The target is a bacterial Mut7-C RNAse domain-containing protein.

Target sequence: MTDIKAKFIVDGMLGKLARWLRIFGFDTEYFSGKDKYFLLWKARKEGRIILTRDHNLFIQNQDICIFIKSEDLKHQVRQIKKDVGIVFDNDLFFSRCNVCNSILEHKNLSDVIDNIPEYVARTHKDFSYCRSCGRIYWRGTHYERMLKFIESIQSDED

Starting binder sequence: QPYWNAYRKLPEDASEEEALENALETYGLDEEALSEEEKEELIDGSRQYARDPRPLERAVRRILSR

This is the structural model for those sequences.
């Protein structure tokens, strides 16, 4: 299977999945509207795979839709890995803004020191910046738990 | 639960939703664990943070110490 840099568009029932795909570095749009013609048009125009739990949408558009079978995030990601053939690239983790899907820029402390809380400046040295929305990111206190969750997704254990 | 924390500099006229979200993301706070009074303090502190950081920092300190 080939390593595909797939792009996604996710319907409104799968918002958590959309955020995680962005965390993994995948270009992932989130569609919260009801206009299915617009959803299909955008997906085809931008070469995006539609991820949905809407069975009718999937049946009518099987060439570009994947029906997400599980409500469980871990199983959803495993299904996408298998069905699309994506491979996780550790270098792309946290490369995209969770809110706006833009690619993040790396920033040193000196680049952001005047724009972050003082306590953050004392305790962190590496930051990411979203040019689109202005968010400055740093590793949270649960970062290590996140790495374990990613490992569990890549394992064959249920 | 946030595996990343995030901050952005907000204008003083930011919506209450934006101001609260910014504080929650900055300090890793759980909205469901906050009283309405605590949320109000975070909103006010977040909106004025660029001018005066102390109200937000005091509100956060009280929340984290309980």
């Amino acid at each position: 299977m080939t390593d595909i840099k797939a792009k996604f568009i996710v319907d409104g029932m799968l918002g958590k999945l959309a955020r995680w795909l962005r965390i993994f570095g995948f270009d992932t749009e989130y569609f919260s509207g009801k206009d299915k013609y617009f959803l299909l048009w955008k997906a085809r125009k931008e070469g995006r795979i539609i991820l949905t739990r809407d069975h009718n949408l999937f049946i009518q558009n099987q060439d570009i839709c994947i029906f997400i079978k599980s409500e469980d995030l871990k199983h959803q990601v495993r299904q996408i890995k298998k069905d699309v053939g994506i491979v996780f690239d550790n270098d792309l983790f946290f490369s995209r803004c969770n809110v706006c899907n833009s690619i993040l820029e790396h920033k040193n402390l000196s680049d952001v020191i005047d724009n972050i809380p003082e306590y953050v400046a004392r305790t962190h040295k590496d930051f990411s910046y979203c040019r689109s929305c202005g968010r400055i990111y740093w590793r949270g206190t649960h970062y290590e738990r996140m790495l374990k969750f990613i490992e569990s997704i890549q394992s064959d254990e249920d | 639960q946030p595996y990343w924390n995030a901050y952005r500099k907000l204008p003083e006229d930011a919506s209450e939703e934006e101001a609260l979200e910014n504080a929650l993301e900055t300090y890793g706070l759980d909205e469901e664990a906050l009283s309405e009074e605590e949320k109000e303090e975070l909103i006010d502190g977040s909106r004025q943070y660029a001018r005066d950081p102390r109200p937000l920092e005091r509100a956060v300190r009280r929340i984290l110490s309980r």

All structures and binding effects described here are model predictions, and experiments might show something different.

The first variant puts methionine in place of Ala6, which lies in the binder's strand against target Tyr137, and phenylalanine in place of Tyr49, a second-helix residue resting on target Pro117. As a result, predicted affinity falls, and the starting design stays. No reliable bound structure emerges. Methionine may be too long for the space alanine fills, though either mutation could be responsible.

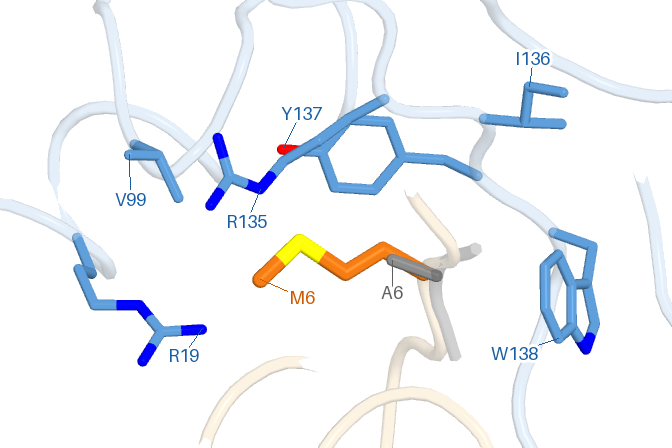
Methionine in place of Ala6 near target Tyr137 and Trp138, with the old side chain gray, the new one orange and target residues blue. The close-ups each come from a single predicted structure, whose polar contacts are dashed; the description keeps to bonds found in a majority of the models.

Next come phenylalanine in place of Tyr7, a strand residue touching target Asn115, Ile116, Pro117 and Trp138, and histidine in place of Tyr27, which meets target Tyr119 from the first helix. Little effect on affinity is expected, and neither mutation is kept. Both new rings retain the old contacts, while a few hydrogen bonds shift elsewhere. Position 7 seems able to do without its hydroxyl.

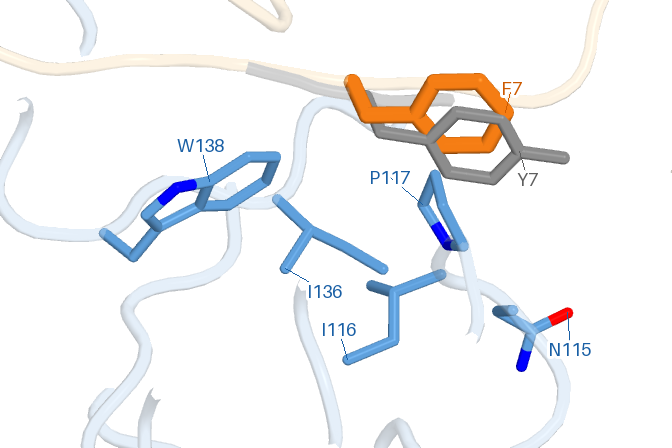
Phenylalanine in place of Tyr7, with target Asn115, Ile116, Pro117 and Trp138.

Another variant has valine in place of both Trp4 and Tyr7. The tryptophan packs against target Phe94, Leu104 and Tyr137, and the tyrosine also forms a backbone hydrogen bond with target Ile136. According to the structural model, binding decreases sharply, and the binder cannot be placed with confidence. Valine suits a strand, but probably cannot cover the surface these large rings bury.

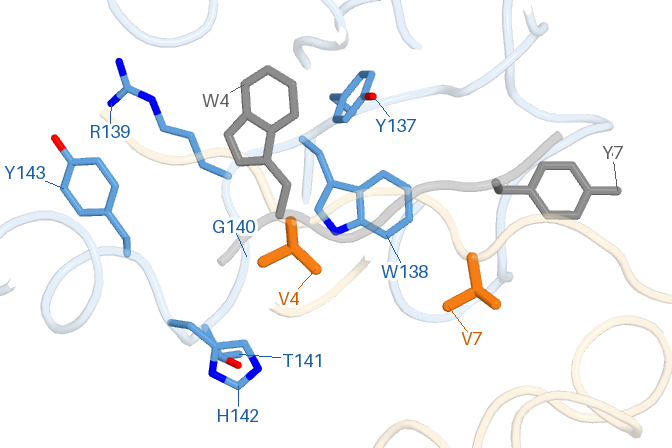
Valine in place of Trp4 and Tyr7, beside the target stretch from Tyr137 to Tyr143.

Isoleucine in place of Ala6, beside target Tyr137, is combined with three first-helix mutations. Serine in place of Glu21 and glutamine in place of Glu25 alter residues that form salt bridges with target Arg135, and phenylalanine in place of Tyr27 alters the ring on target Tyr119. The set appears to impair predicted binding and yields no dependable pose. Lost charge pairing and crowding at position 6 are both plausible causes.

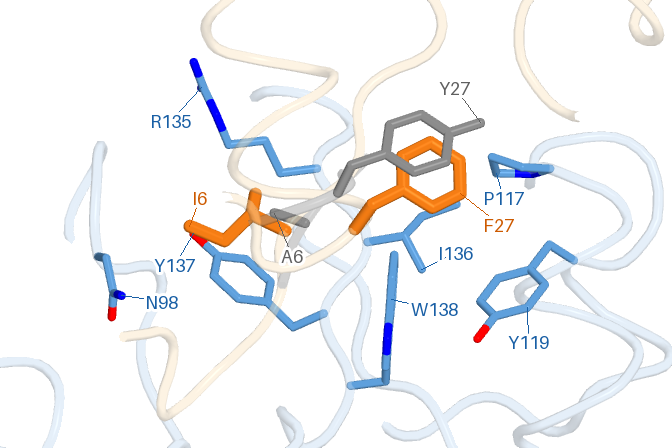
Isoleucine in place of Ala6 and phenylalanine in place of Tyr27, with target Tyr119, Arg135 and Tyr137.

Phenylalanine in place of Tyr27 is then paired with valine in place of Tyr49, changing the contacts with target Tyr119 and Pro117, respectively. Once these are introduced, the binder is predicted to hold more loosely, and its position is uncertain. Aromatic rings stack well on proline, so shrinking residue 49 may be the larger cost.

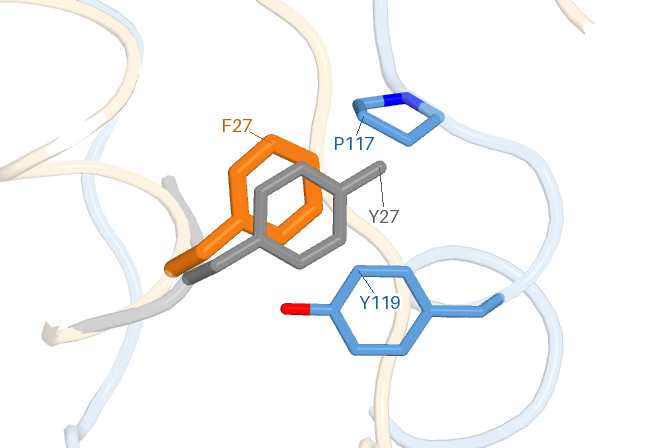
Phenylalanine in place of Tyr27, laid onto the earlier design's pose, with target Pro117 and Tyr119.

The next variant carries histidine in place of Lys9, glutamine in place of Glu25, valine in place of Thr26 and glutamine in place of Tyr49. In that order, the original residues hydrogen-bond to target Asn115, pair with Arg135, make a backbone hydrogen bond with Tyr119 and rest on Pro117. As a result of these mutations, computed affinity drops. With no trustworthy complex to inspect, the loss cannot be traced to any one of them.

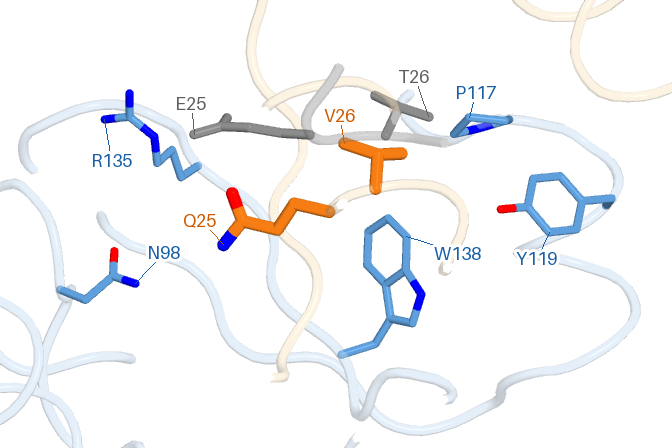
Valine in place of Thr26 and glutamine in place of Glu25, with target Tyr119 and Arg135.

Now glutamate goes in place of Gln1, which only grazes target His142 and Arg145, and serine in place of Glu25, a partner of target Arg135. The predicted effect on affinity is beneficial, making this the best design so far, and both mutations carry forward. Glu1 forms a salt bridge with target Lys16, whereas Ser25 has no steady contact. The new charge pair may outweigh the lost one.

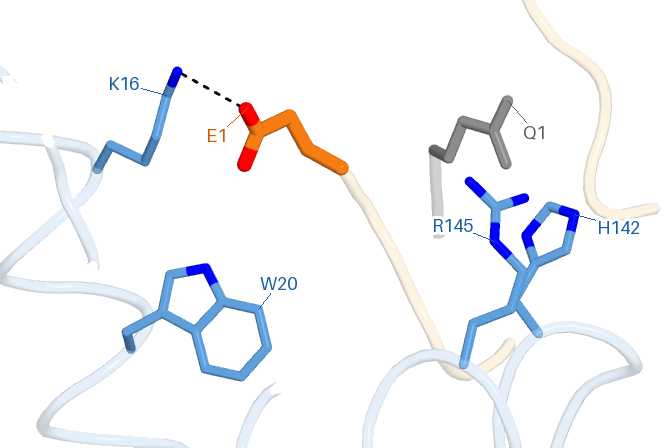
Glutamate in place of Gln1, with target Lys16, Trp20, His142 and Arg145.

On this new background, leucine in place of Ala6, against target Tyr137, accompanies alanine in place of Gly28, a loop residue that brushes target His142. According to the model, binding decreases greatly, and no convincing pose is found. Leucine may crowd the interface, or the loop may need a backbone shape that glycine adopts more easily.

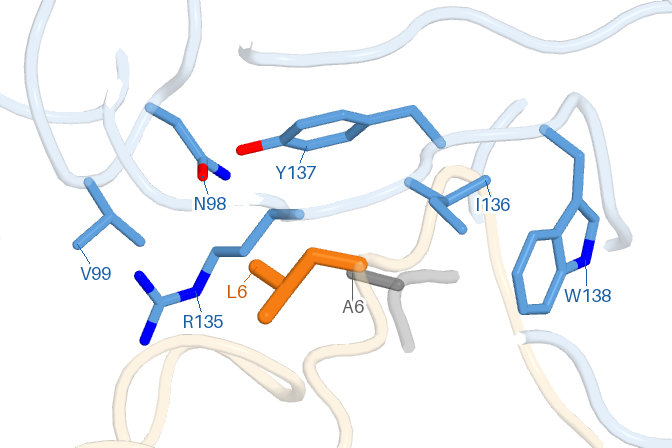
Leucine in place of Ala6, with target Asn98, Val99 and Tyr137.

Valine in place of Asn5 changes a strand residue that packs on target Trp138 and hydrogen-bonds with it, backbone to backbone. It comes with glycine in place of Lys9, the loop residue bonded to target Asn115. The pair appears to impair modelled binding severely, leaving the complex undefined. Glycine removes the lysine side chain and may loosen the loop, so valine need not be the cause.

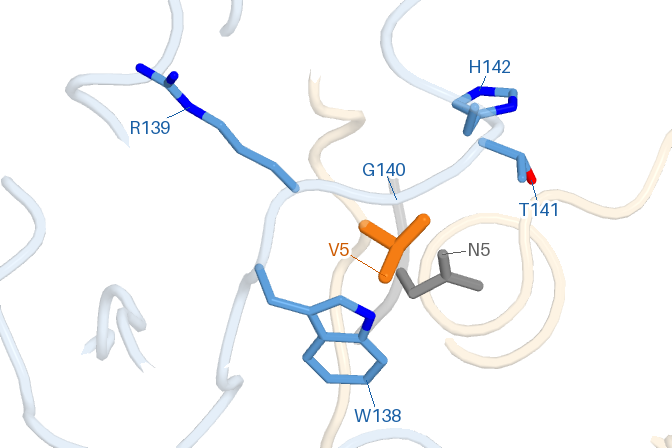
Valine in place of Asn5, with target Trp138, Arg139 and Gly140.

Isoleucine in place of Ala6 is now tried with phenylalanine in place of Tyr49, again at the contacts with target Tyr137 and Pro117. With both installed, the binder is expected to bind far more loosely, and it has no settled placement. Losing a hydroxyl is the milder change, so suspicion falls on the bulk at position 6.

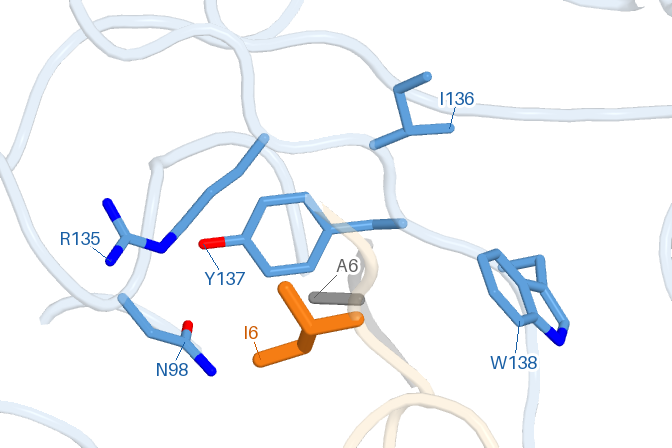
Isoleucine in place of Ala6, with target Arg135, Ile136, Tyr137 and Trp138.

Two neighbors change together: leucine in place of Ala6, by target Tyr137, and isoleucine in place of Tyr7, by target Pro117 and Trp138. As a result, much predicted affinity is lost, along with any credible pose. Both new side chains are hydrophobic, which suggests that shape matters here more than greasiness.

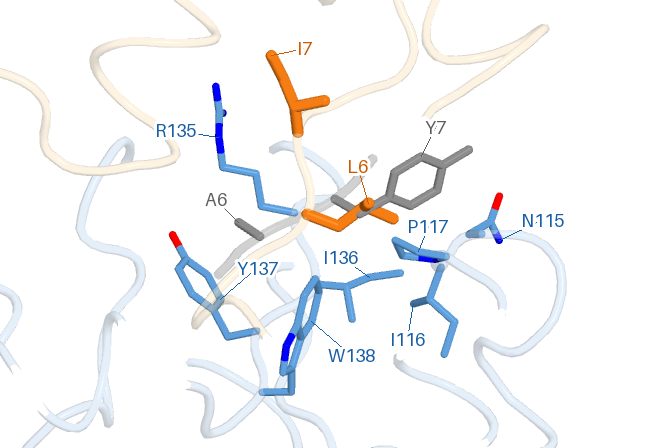
Isoleucine in place of Tyr7 and leucine in place of Ala6, with target Pro117, Tyr137 and Trp138.

The following variant has methionine in place of Trp4, which at this stage touches target Phe94 and Tyr137, and tryptophan in place of Tyr49, over target Pro117. The computed effect on affinity is detrimental. Met4 keeps both partners and adds target Trp138, while Trp49 adds target Ile116, so the contacts alone do not explain the decline. A flexible methionine may pack less snugly than a flat, rigid ring.

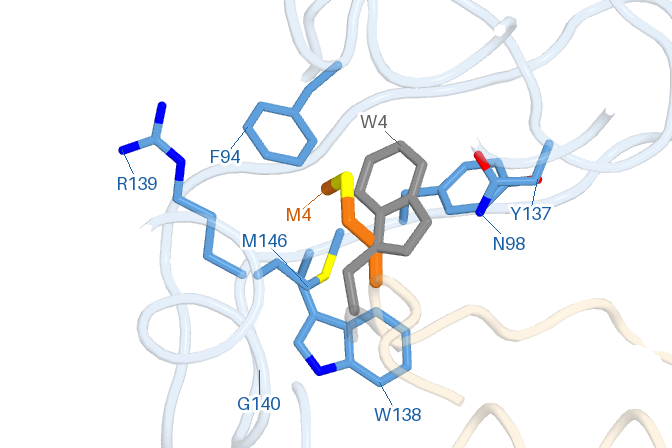
Methionine in place of Trp4, with target Phe94, Tyr137 and Trp138.

Arginine in place of Tyr7, the ring against target Ile116, Pro117 and Trp138, is joined by lysine in place of Glu21, which pairs with target Arg135. According to the model, binding decreases steeply, and the arrangement of the complex is unclear. One mutation puts charge on a largely nonpolar patch, and the other probably turns attraction to Arg135 into repulsion.

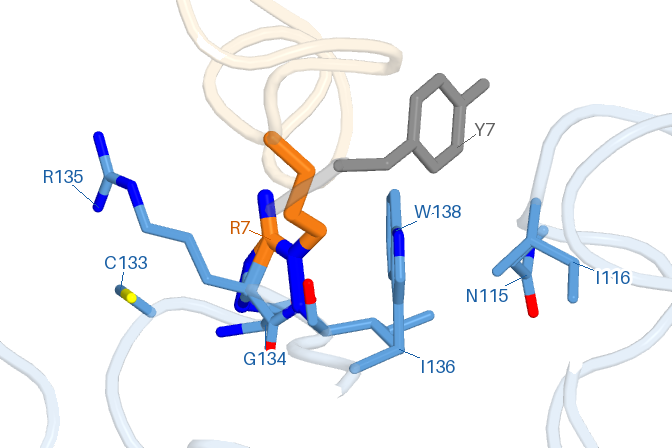
Arginine in place of Tyr7, with target Asn115, Ile116, Arg135 and Trp138.

Another combination puts leucine in place of both Ala6 and Tyr7, isoleucine in place of Glu21 and phenylalanine in place of Tyr27. The original residues touch target Tyr137, the patch around Pro117, Arg135 and Tyr119, respectively. This appears to impair predicted binding heavily, with no reliable docking. The likely reasons are familiar: a larger residue 6, no ring at 7 and a missing salt bridge.

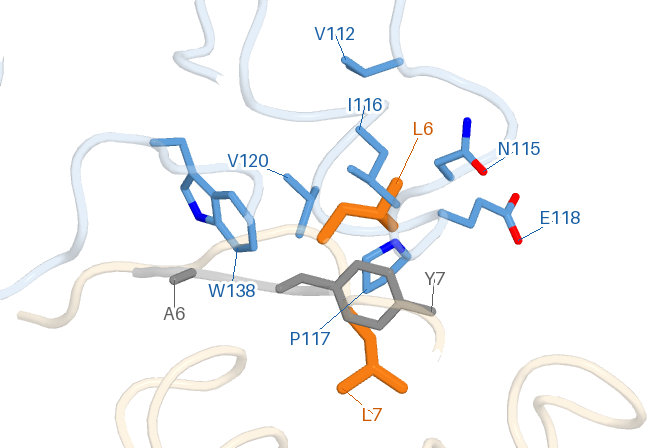
Leucine in place of Tyr7 and Ala6, laid onto the earlier design's pose, with target Ile116, Pro117 and Trp138.

Next, isoleucine in place of Asn5, alongside target Trp138, is paired with phenylalanine in place of Tyr49, on target Pro117. Once these are introduced, the binder is predicted to bind far more tightly, and this becomes the best design so far. Ile5 keeps the backbone bond and packs against both Trp138 and Gly140 of the target. Phe49 adds target Trp138 and a backbone hydrogen bond with Tyr119. Binder Pro2 gains backbone bonds to target Thr141 and His142, although some contacts disappear, including the Glu21 salt bridge.

Isoleucine favors strands and offers a nonpolar surface to tryptophan, which may firm up the pairing between the chains. The earlier valine might have done likewise, but came with Gly9. Phe49 is evidently acceptable here, which strengthens the suspicion that enlarging Ala6 hurt the earlier variants containing it.

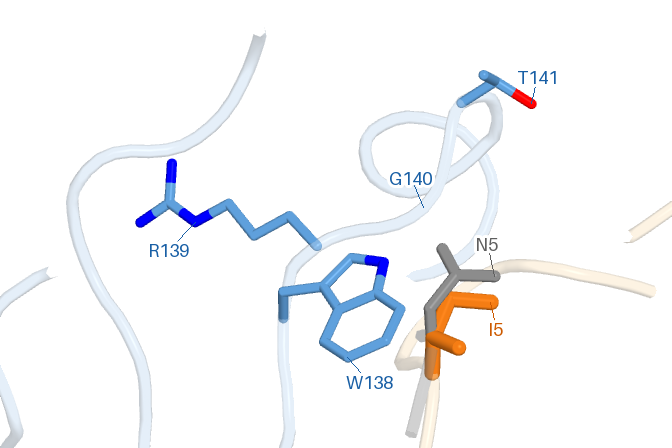
Isoleucine in place of Asn5, with target Trp138, Arg139, Gly140 and Thr141.

From there, phenylalanine goes in place of Trp4, now in contact with target Phe94, Ser128 and Tyr137 through Arg139. Three reversions accompany it: asparagine in place of Ile5, on target Trp138 and Gly140; glutamate in place of Ser25, now hydrogen-bonded to target Arg135; and tyrosine in place of Phe49, on target Pro117 and Trp138. As a result, predicted affinity falls sharply. Phe4 trades target Ser128 and Tyr137 for Tyr143 and Met146, Asn5 loses Gly140, and Tyr49 retains only Pro117. Glu25 regains its salt bridge, apparently too little to offset the altered strand packing.

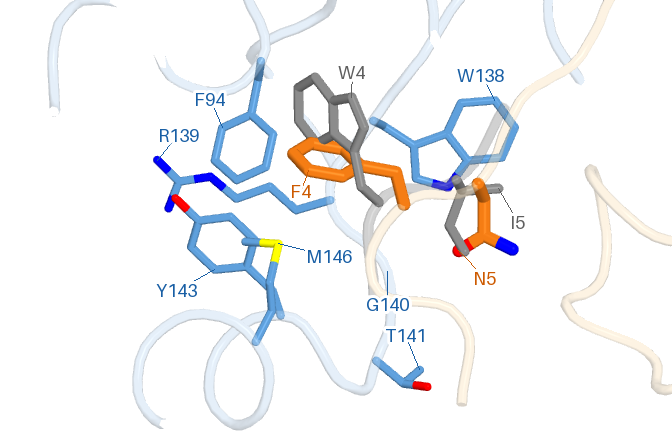
Phenylalanine in place of Trp4 and asparagine in place of Ile5, with target Phe94, Trp138, Gly140 and Tyr143.

Glutamate in place of Ser25 and tyrosine in place of Phe49 are tried again, at the same contacts. This time they come with glutamine in place of Glu1, which no longer has a steady partner, and glutamate in place of Tyr3, a loop residue that packs on target His142 and Met146 and bonds to the Gly140 backbone. The expected effect on affinity is beneficial, and all four enter the best design so far. Glu3 keeps the backbone bond and lies against target His142 and Tyr143, and Glu25 pairs with Arg135. Gln1 stays free, and binder Pro2 loses its backbone bonds.

The contacts do not fully explain the gain, though acidic residues may suit the target's nearby basic groups. Since Glu25 and Tyr49 occur here too, the preceding loss probably arose at position 4, position 5 or both.

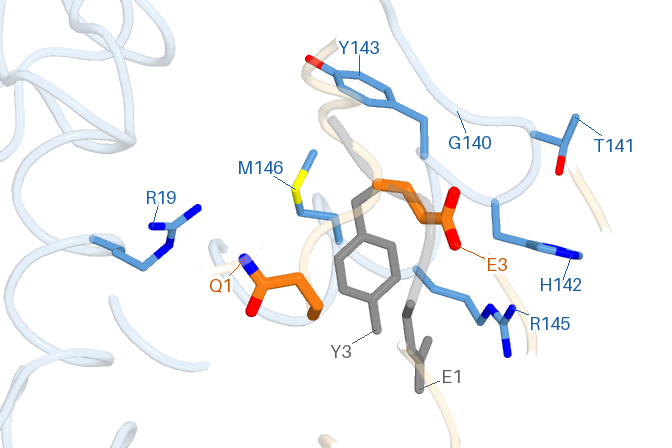
Glutamate in place of Tyr3 and glutamine in place of Glu1, with target Gly140, His142, Tyr143 and Arg145.

Methionine in place of Pro2 and aspartate in place of Tyr27 alter residues that now only skim target Met146 and Arg19, respectively. According to the model, binding decreases greatly, and no clear pose remains. Such light contacts do not account for this, so the residues may instead help maintain the binder's own shape.

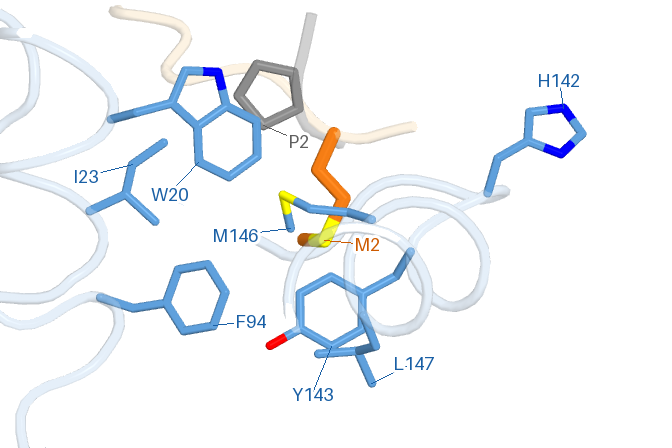
Methionine in place of Pro2, laid onto the earlier design's pose, with target Trp20, His142 and Met146.

Arginine in place of Tyr7, which rests on target Ile116, Pro117 and Trp138, is combined with threonine in place of Arg8. That loop residue hydrogen-bonds to the backbone of target Cys133 and lies against Arg135 despite their like charges. The pair appears to impair computed binding severely, and the pose is again uncertain. Any relief from repulsion is probably outweighed by losing the ring and the Arg8 contacts.

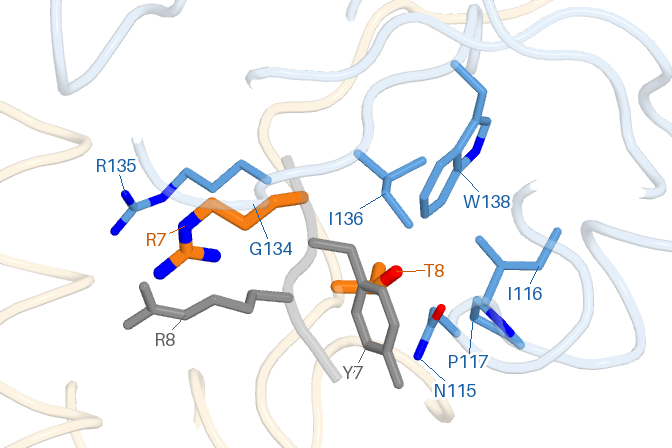
Arginine in place of Tyr7 and threonine in place of Arg8, with target Ile116, Pro117, Arg135 and Trp138.

The best design overall is therefore the variant that introduced Glu3. After the reversions, it differs from the start only by glutamate in place of Tyr3 and isoleucine in place of Asn5. It is predicted to bind far better than the starting design, with a confidently modelled interface.

Final binder sequence: QPEWIAYRKLPEDASEEEALENALETYGLDEEALSEEEKEELIDGSRQYARDPRPLERAVRRILSR

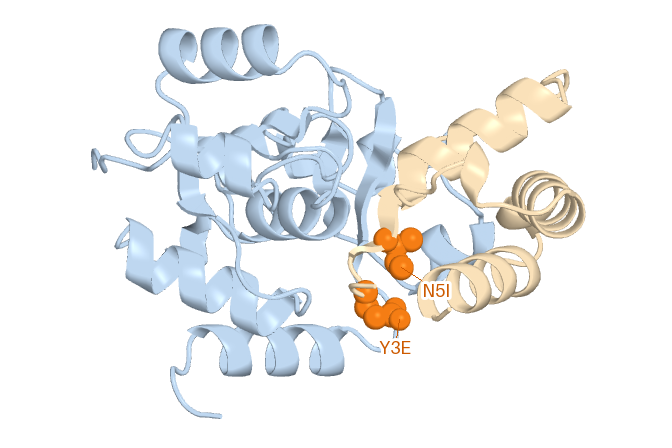
The whole final complex, with the target pale blue, the binder pale orange and side chains that differ from the start as orange spheres.

For this target, the predictions favor a binder whose residues 3, 5 and 7 form backbone hydrogen bonds with target Gly140, Trp138 and Ile136. Along that stretch, they favor glutamate at 3, tryptophan at 4 against target Phe94 and Tyr137, isoleucine at 5 against Trp138, a small alanine at 6, and tyrosine or phenylalanine at 7 against Pro117 and Trp138. Binder Arg8 and Lys9 add hydrogen bonds to the target backbone. From the helices, Asn22, Glu25 and Thr26 offer polar partners to target Arg135, while tyrosine or phenylalanine at 49 covers target Pro117.

The predictions argue against enlarging Ala6, replacing Trp4, removing the ring at 7 or adding positive charge near target Arg135. They also advise caution with lightly contacting residues such as binder Pro2 and Gly28. Because every variant combines mutations, these preferences are inferred from patterns across variants, and none is established for a single position alone.